User: The target is the ribosome silencing factor from Parolsenella: MTQPMDVAREAALAADAKKATDIVALDVRGLSDVADAIVVCTAANSRLASSVVDEVEDRLRSRFGLSALSVTGENDGPWVLADFGDVLVHVFSPEGRDYYRIERLWGDAPAIDVAFED

The starting binder is a nanobody: QVQLQESGGGLVQPGGSLRLSCAASGRTLRSFNMGWFRQAPGKGREFVASIDYSGDTTDYTDSVKGRFTISRDNAKNTMYLQMNNLKPEDTATYYCARAKKVSLTRSEEDYDHWGQGTQVTVSS

Where does it sit?

Advisor: Its CDR loops meet the target around Asp22 to Leu26 and along the C-terminal stretch from Gly107 onward, also reaching the target's helical Asp16, Arg97 and Glu103. Numbering is sequential along each chain, not an antibody scheme. All structures and outcomes here are computed predictions, not measurements. Each mutant is compared with the template, the best design so far.

User: Binder Thr28 in CDR1 rests against target Phe116, while binder Met34 has no lasting target contact. Would T28S/M34A be a stronger or a weaker candidate?

Advisor: Stronger, by the prediction, so both edits enter the template. Ser28 hydrogen-bonds to target Asp118, and Ala34 makes no steady contact. The new bond may help, but this mutant cannot separate the two edits.

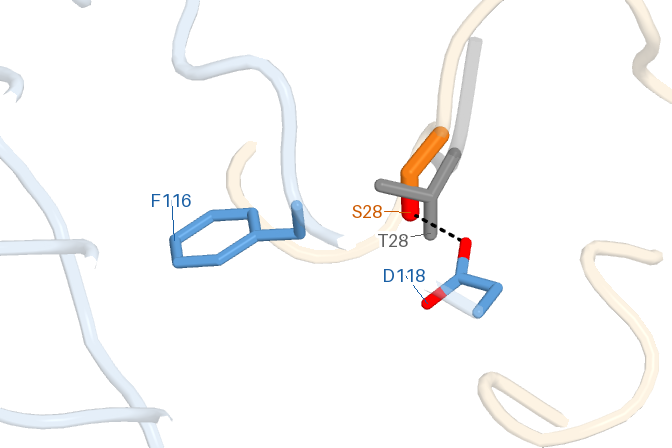
T28S beside target Phe116 and Asp118, with the old side chain gray, the new one orange and target residues blue. Each close-up shows one of several predicted models, with close polar atoms joined by dashes; the text follows the consensus of the predictions, so the two can differ.

User: Binder Phe32 in CDR1 lies against target Ala111 and Asp113. Good or bad for binding: F32W?

Advisor: Bad, as modelled. Tryptophan keeps both contacts and adds target Ile112, while binder Arg30 gains a hydrogen bond to the target's Glu117 backbone. However, binder Arg27 stops packing against target Asp113, so the larger ring may crowd its neighbour.

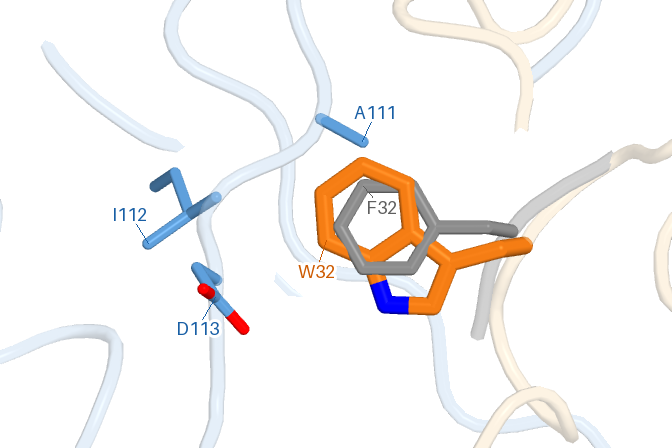
F32W with target Ala111, Ile112 and Asp113.

User: Binder Ser31 in CDR1 hydrogen-bonds to the backbone of target Ile23. Should S31T bind worse than the template?

Advisor: Yes, it is expected to. Threonine touches target Phe116 but loses that bond, perhaps because its methyl group turns the hydroxyl away.

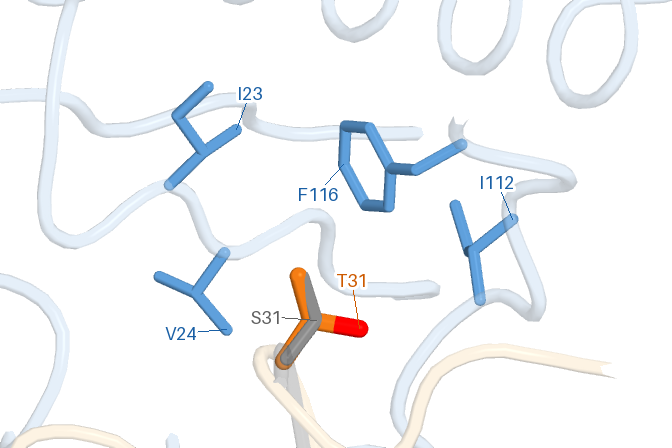
S31T with target Ile23, Val24, Ile112 and Phe116.

User: In the template, CDR3's Val102 touches target Leu26 and Glu103. Weaker or stronger with V102I?

Advisor: Predicted stronger, and this becomes the template. Isoleucine contacts target Val24, Leu26 and Gly107, and forms a backbone-to-backbone hydrogen bond with target Ala109. The extra carbon probably fills this hydrophobic patch better.

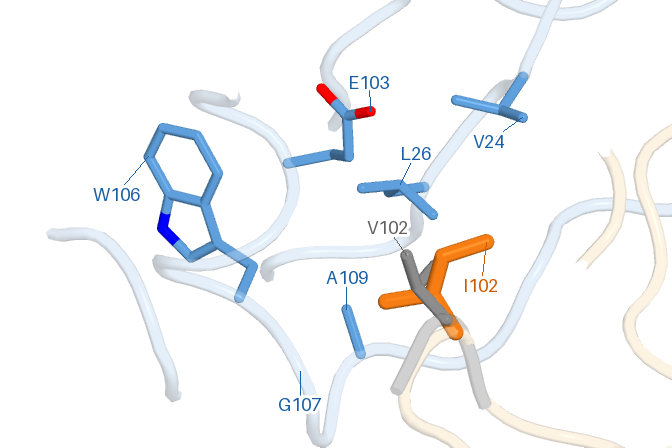
V102I with target Val24, Leu26, Glu103, Gly107 and Ala109.

User: Does I102A, shortening the side chain that lies on target Val24 and Leu26, push affinity up or down?

Advisor: Down, in the prediction. Alanine loses target Val24, though it keeps the other contacts and adds a backbone hydrogen bond with target Gly107. That bond apparently cannot make up for the missing hydrophobic bulk.

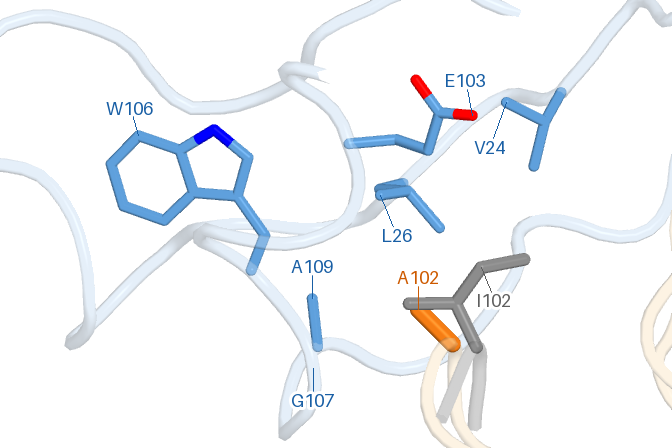
I102A with target Val24, Leu26, Gly107 and Ala109.

User: Binder Tyr53 in CDR2 leans on target Asp22 and Val24 and hydrogen-bonds to target Arg97 and Glu103. Is Y53L worth synthesizing for tighter binding?

Advisor: No, it is predicted to bind worse. Leucine preserves the packing but has no hydroxyl for those bonds, the likely cost. Hydrogen bonds from binder Ser28 to target Asp118 and binder Ile102 to target Ala109 also disappear.

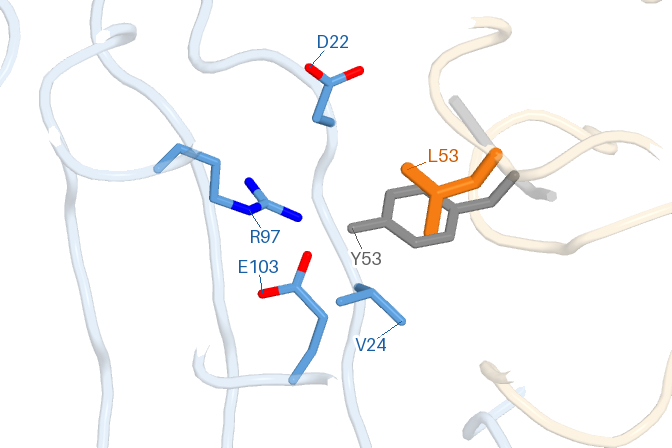
Y53L with target Asp22, Val24, Arg97 and Glu103.

User: Binder Arg30 in CDR1 forms salt bridges with target Asp16 and Asp118 and touches target Phe116. Would R30P be a stronger or a weaker candidate?

Advisor: Far weaker, as computed. Proline makes no lasting contact. Binder Arg27 leaves target Asp113 and Ala115 for target Asp16 and the Glu117 backbone, seemingly covering for the lost charge. Proline may also constrain the loop unfavorably.

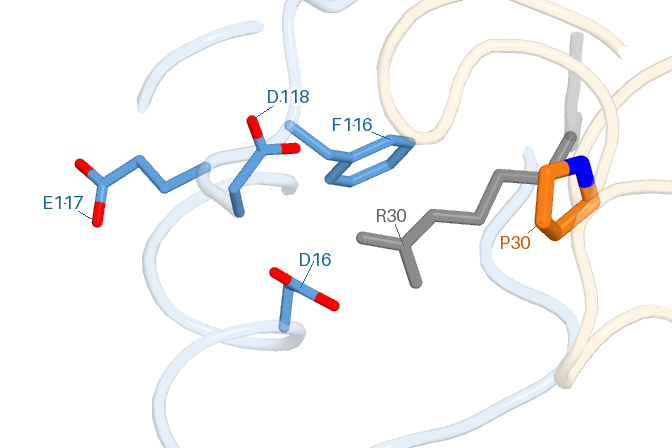
R30P with target Asp16, Phe116, Glu117 and Asp118.

User: Binder Ser28 hydrogen-bonds to target Asp118. Good or bad: going back with S28T?

Advisor: Bad for predicted binding. Threonine settles against target Phe116 without that bond. Binder Arg27 also loses target Ala115, and binder Ile102 its bond to target Ala109. With Ala34 unchanged, this shows that serine itself is favored, possibly because threonine's branching misplaces its hydroxyl.

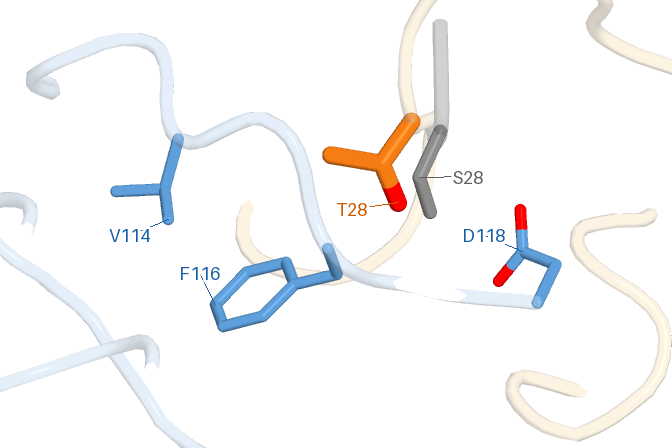
S28T with target Val114, Phe116 and Asp118.

User: R30I replaces the arginine bridging target Asp16 and Asp118. Should it bind worse than the template?

Advisor: Yes, worse in the prediction. Isoleucine retains target Phe116 but neither salt bridge, and binder Arg27 again abandons target Asp113 for Asp16. Since this happens without proline too, the missing positive charge is the likely common cause.

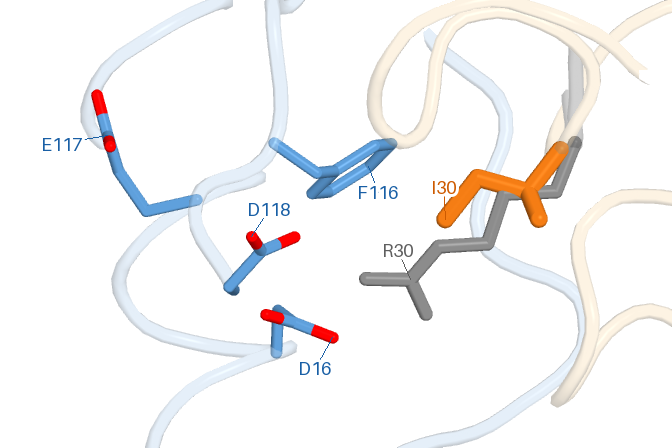
R30I with target Asp16, Phe116, Glu117 and Asp118.

User: Back at binder Tyr53, bonded to target Arg97 and Glu103: weaker or stronger with Y53W?

Advisor: Weaker, as modelled. Tryptophan still covers target Asp22 and Val24 but makes neither hydrogen bond. An aromatic ring without tyrosine's hydroxyl seems insufficient.

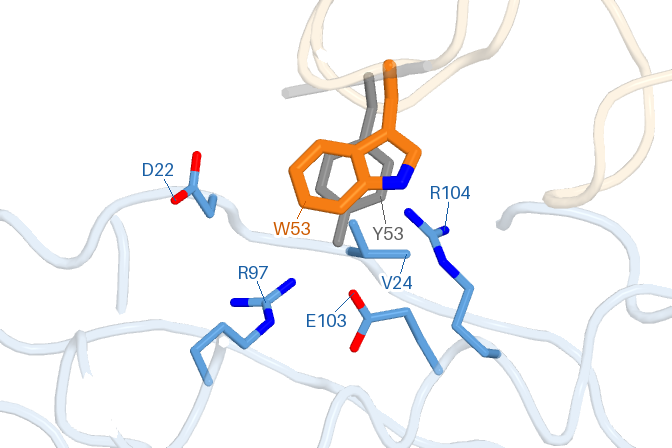
Y53W with target Asp22, Val24, Arg97 and Glu103.

User: Binder Arg27 in CDR1 forms a salt bridge with target Asp113 and touches target Ala115, while binder Arg30 holds target Asp16, Phe116 and Asp118. Does R27M/R30F push affinity up or down?

Advisor: Sharply down, by the prediction. The binder cannot be placed reliably, so its new contacts are unknown. Removing both positive charges from beside this acidic surface is a plausible cause, though each edit's share is unclear.

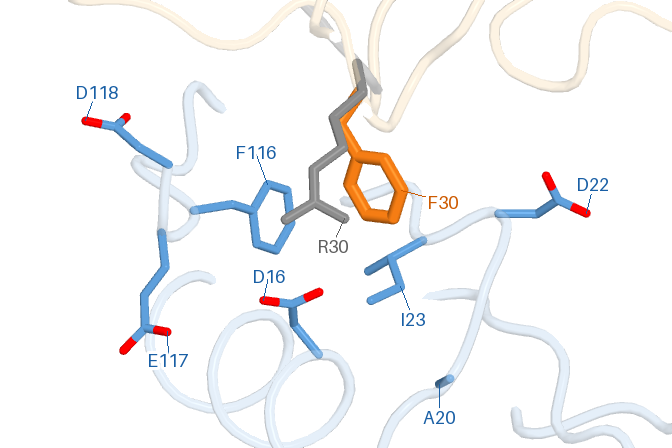
R30F with target Asp16, Phe116, Glu117 and Asp118.

User: Y53K puts lysine where tyrosine meets target Asp22, Val24, Arg97 and Glu103. Is it worth making for tighter binding?

Advisor: No, it is expected to bind far worse, and no trustworthy bound arrangement emerges. Despite the nearby acids, a flexible, charged chain probably cannot replace the ring and hydroxyl, and target Arg97 might repel it.

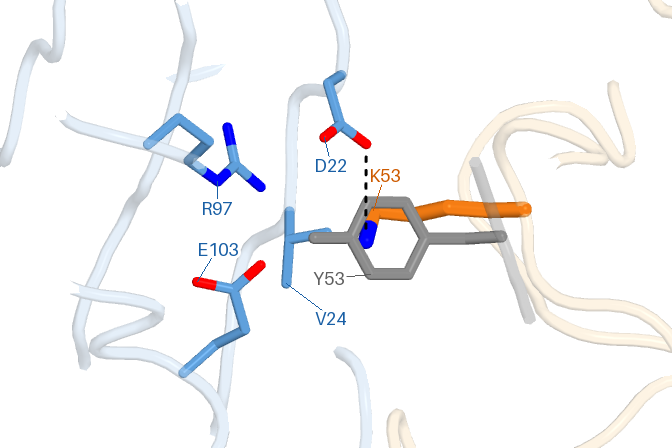
Y53K with target Asp22, Val24, Arg97 and Glu103.

User: S28L removes the hydroxyl bonded to target Asp118. Would that mutant be a stronger or a weaker candidate?

Advisor: Weaker, the prediction suggests. Leucine finds no stable partner, and binder Arg27 moves from target Asp113 and Ala115 to target Phe116 and Asp118. A nonpolar side chain seems a poor match for that aspartate.

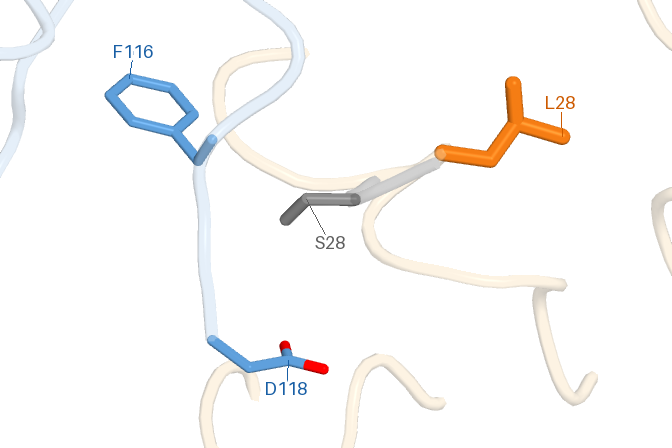
S28L with target Phe116 and Asp118.

User: And at the same serine facing target Asp118, is S28V good or bad?

Advisor: Bad for computed binding. Valine touches target Phe116, but its side chain cannot hydrogen-bond. Binder Arg30 loses target Phe116, and binder Ile102 its bond to target Ala109. As with threonine, packing alone appears not to replace the polar contact.

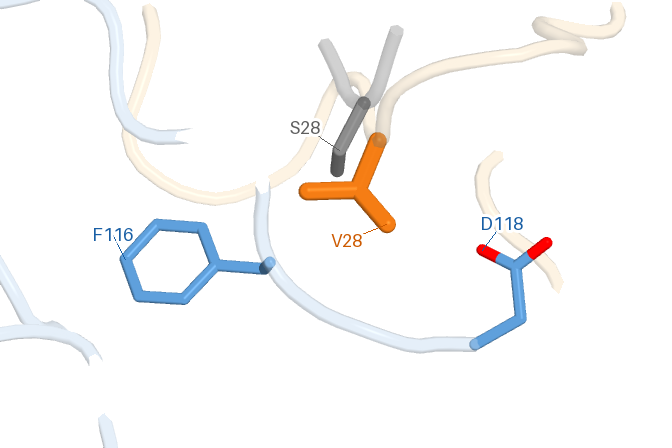
S28V with target Phe116 and Asp118.

User: Binder Ser54 in CDR2 only grazes target Asp22. Should S54I bind worse than the template?

Advisor: No, it is predicted to bind better, and it becomes the template. Isoleucine takes over the packing against target Asp22 from binder Tyr53. Its larger side chain probably covers surface that serine hardly reaches.

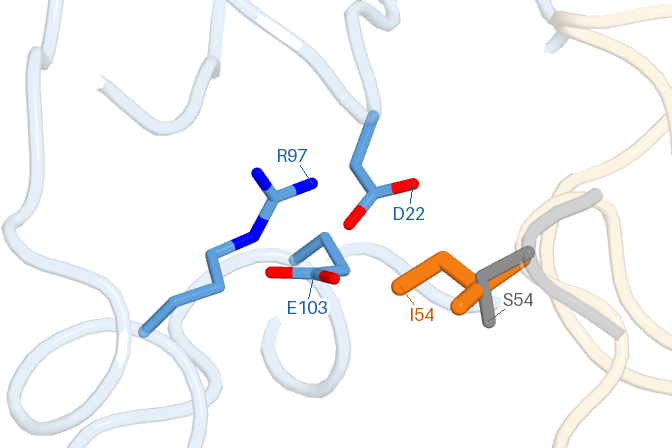
S54I with target Asp22, Arg97 and Glu103.

User: Binder Ser28 now touches target Phe116 as well as bonding to target Asp118. Weaker or stronger with S28K?

Advisor: Neither; predicted binding is about the same, so serine stays. Lysine contacts both residues and forms a salt bridge with target Asp118, but binder Arg30 loses its own bridge there. The gain and loss may cancel.

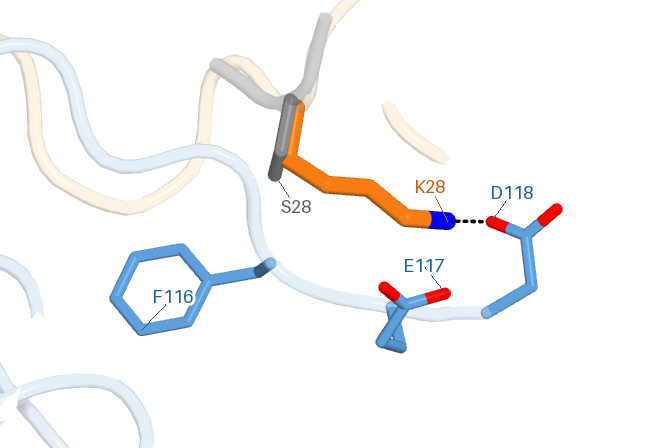
S28K with target Phe116, Glu117 and Asp118.

User: Which design is best overall?

Advisor: The one carrying T28S/M34A/S54I/V102I. It is predicted to bind far better than the start, with a confidently modelled interface. Its sequence is: QVQLQESGGGLVQPGGSLRLSCAASGRSLRSFNAGWFRQAPGKGREFVASIDYIGDTTDYTDSVKGRFTISRDNAKNTMYLQMNNLKPEDTATYYCARAKKISLTRSEEDYDHWGQGTQVTVSS

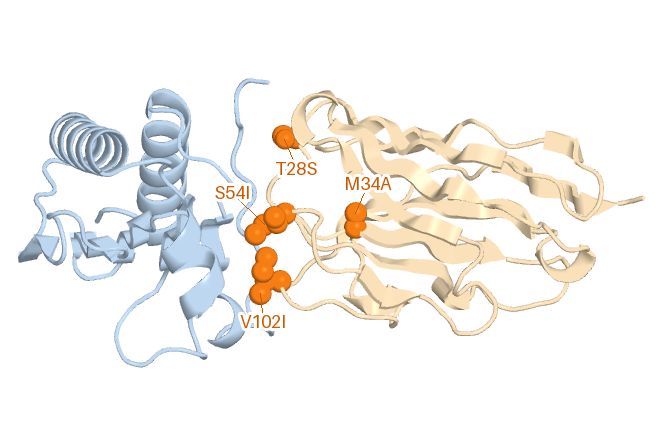
The final complex, with the target pale blue, the binder pale orange and side chains that differ from the start as orange spheres.

User: What does this target want from a binder?

Advisor: The predictions favor positive charges facing its aspartates: binder Arg30 against target Asp16 and Asp118, binder Arg27 and Arg98 against target Asp113, and binder Lys101 against target Asp108. Binder Lys100, Ile102 and Ser103 also bond backbone to backbone with target Ala111, Ala109 and Gly107. The roles of binder positions 98, 100, 101 and 103 rest on modelled contacts alone.

Elsewhere on the binder, they favor serine or lysine at 28 to engage target Asp118, serine at 31 to reach the target's backbone, phenylalanine at 32, and tyrosine at 53 for both packing and hydrogen bonding. Isoleucine adds useful bulk at 54 and 102.

They disfavor removing the binder's charge at 30, especially with proline or together with that at 27, and putting leucine, tryptophan or above all lysine at 53. Threonine, valine or leucine at 28, threonine at 31, tryptophan at 32 and alanine at 102 are also predicted to weaken binding.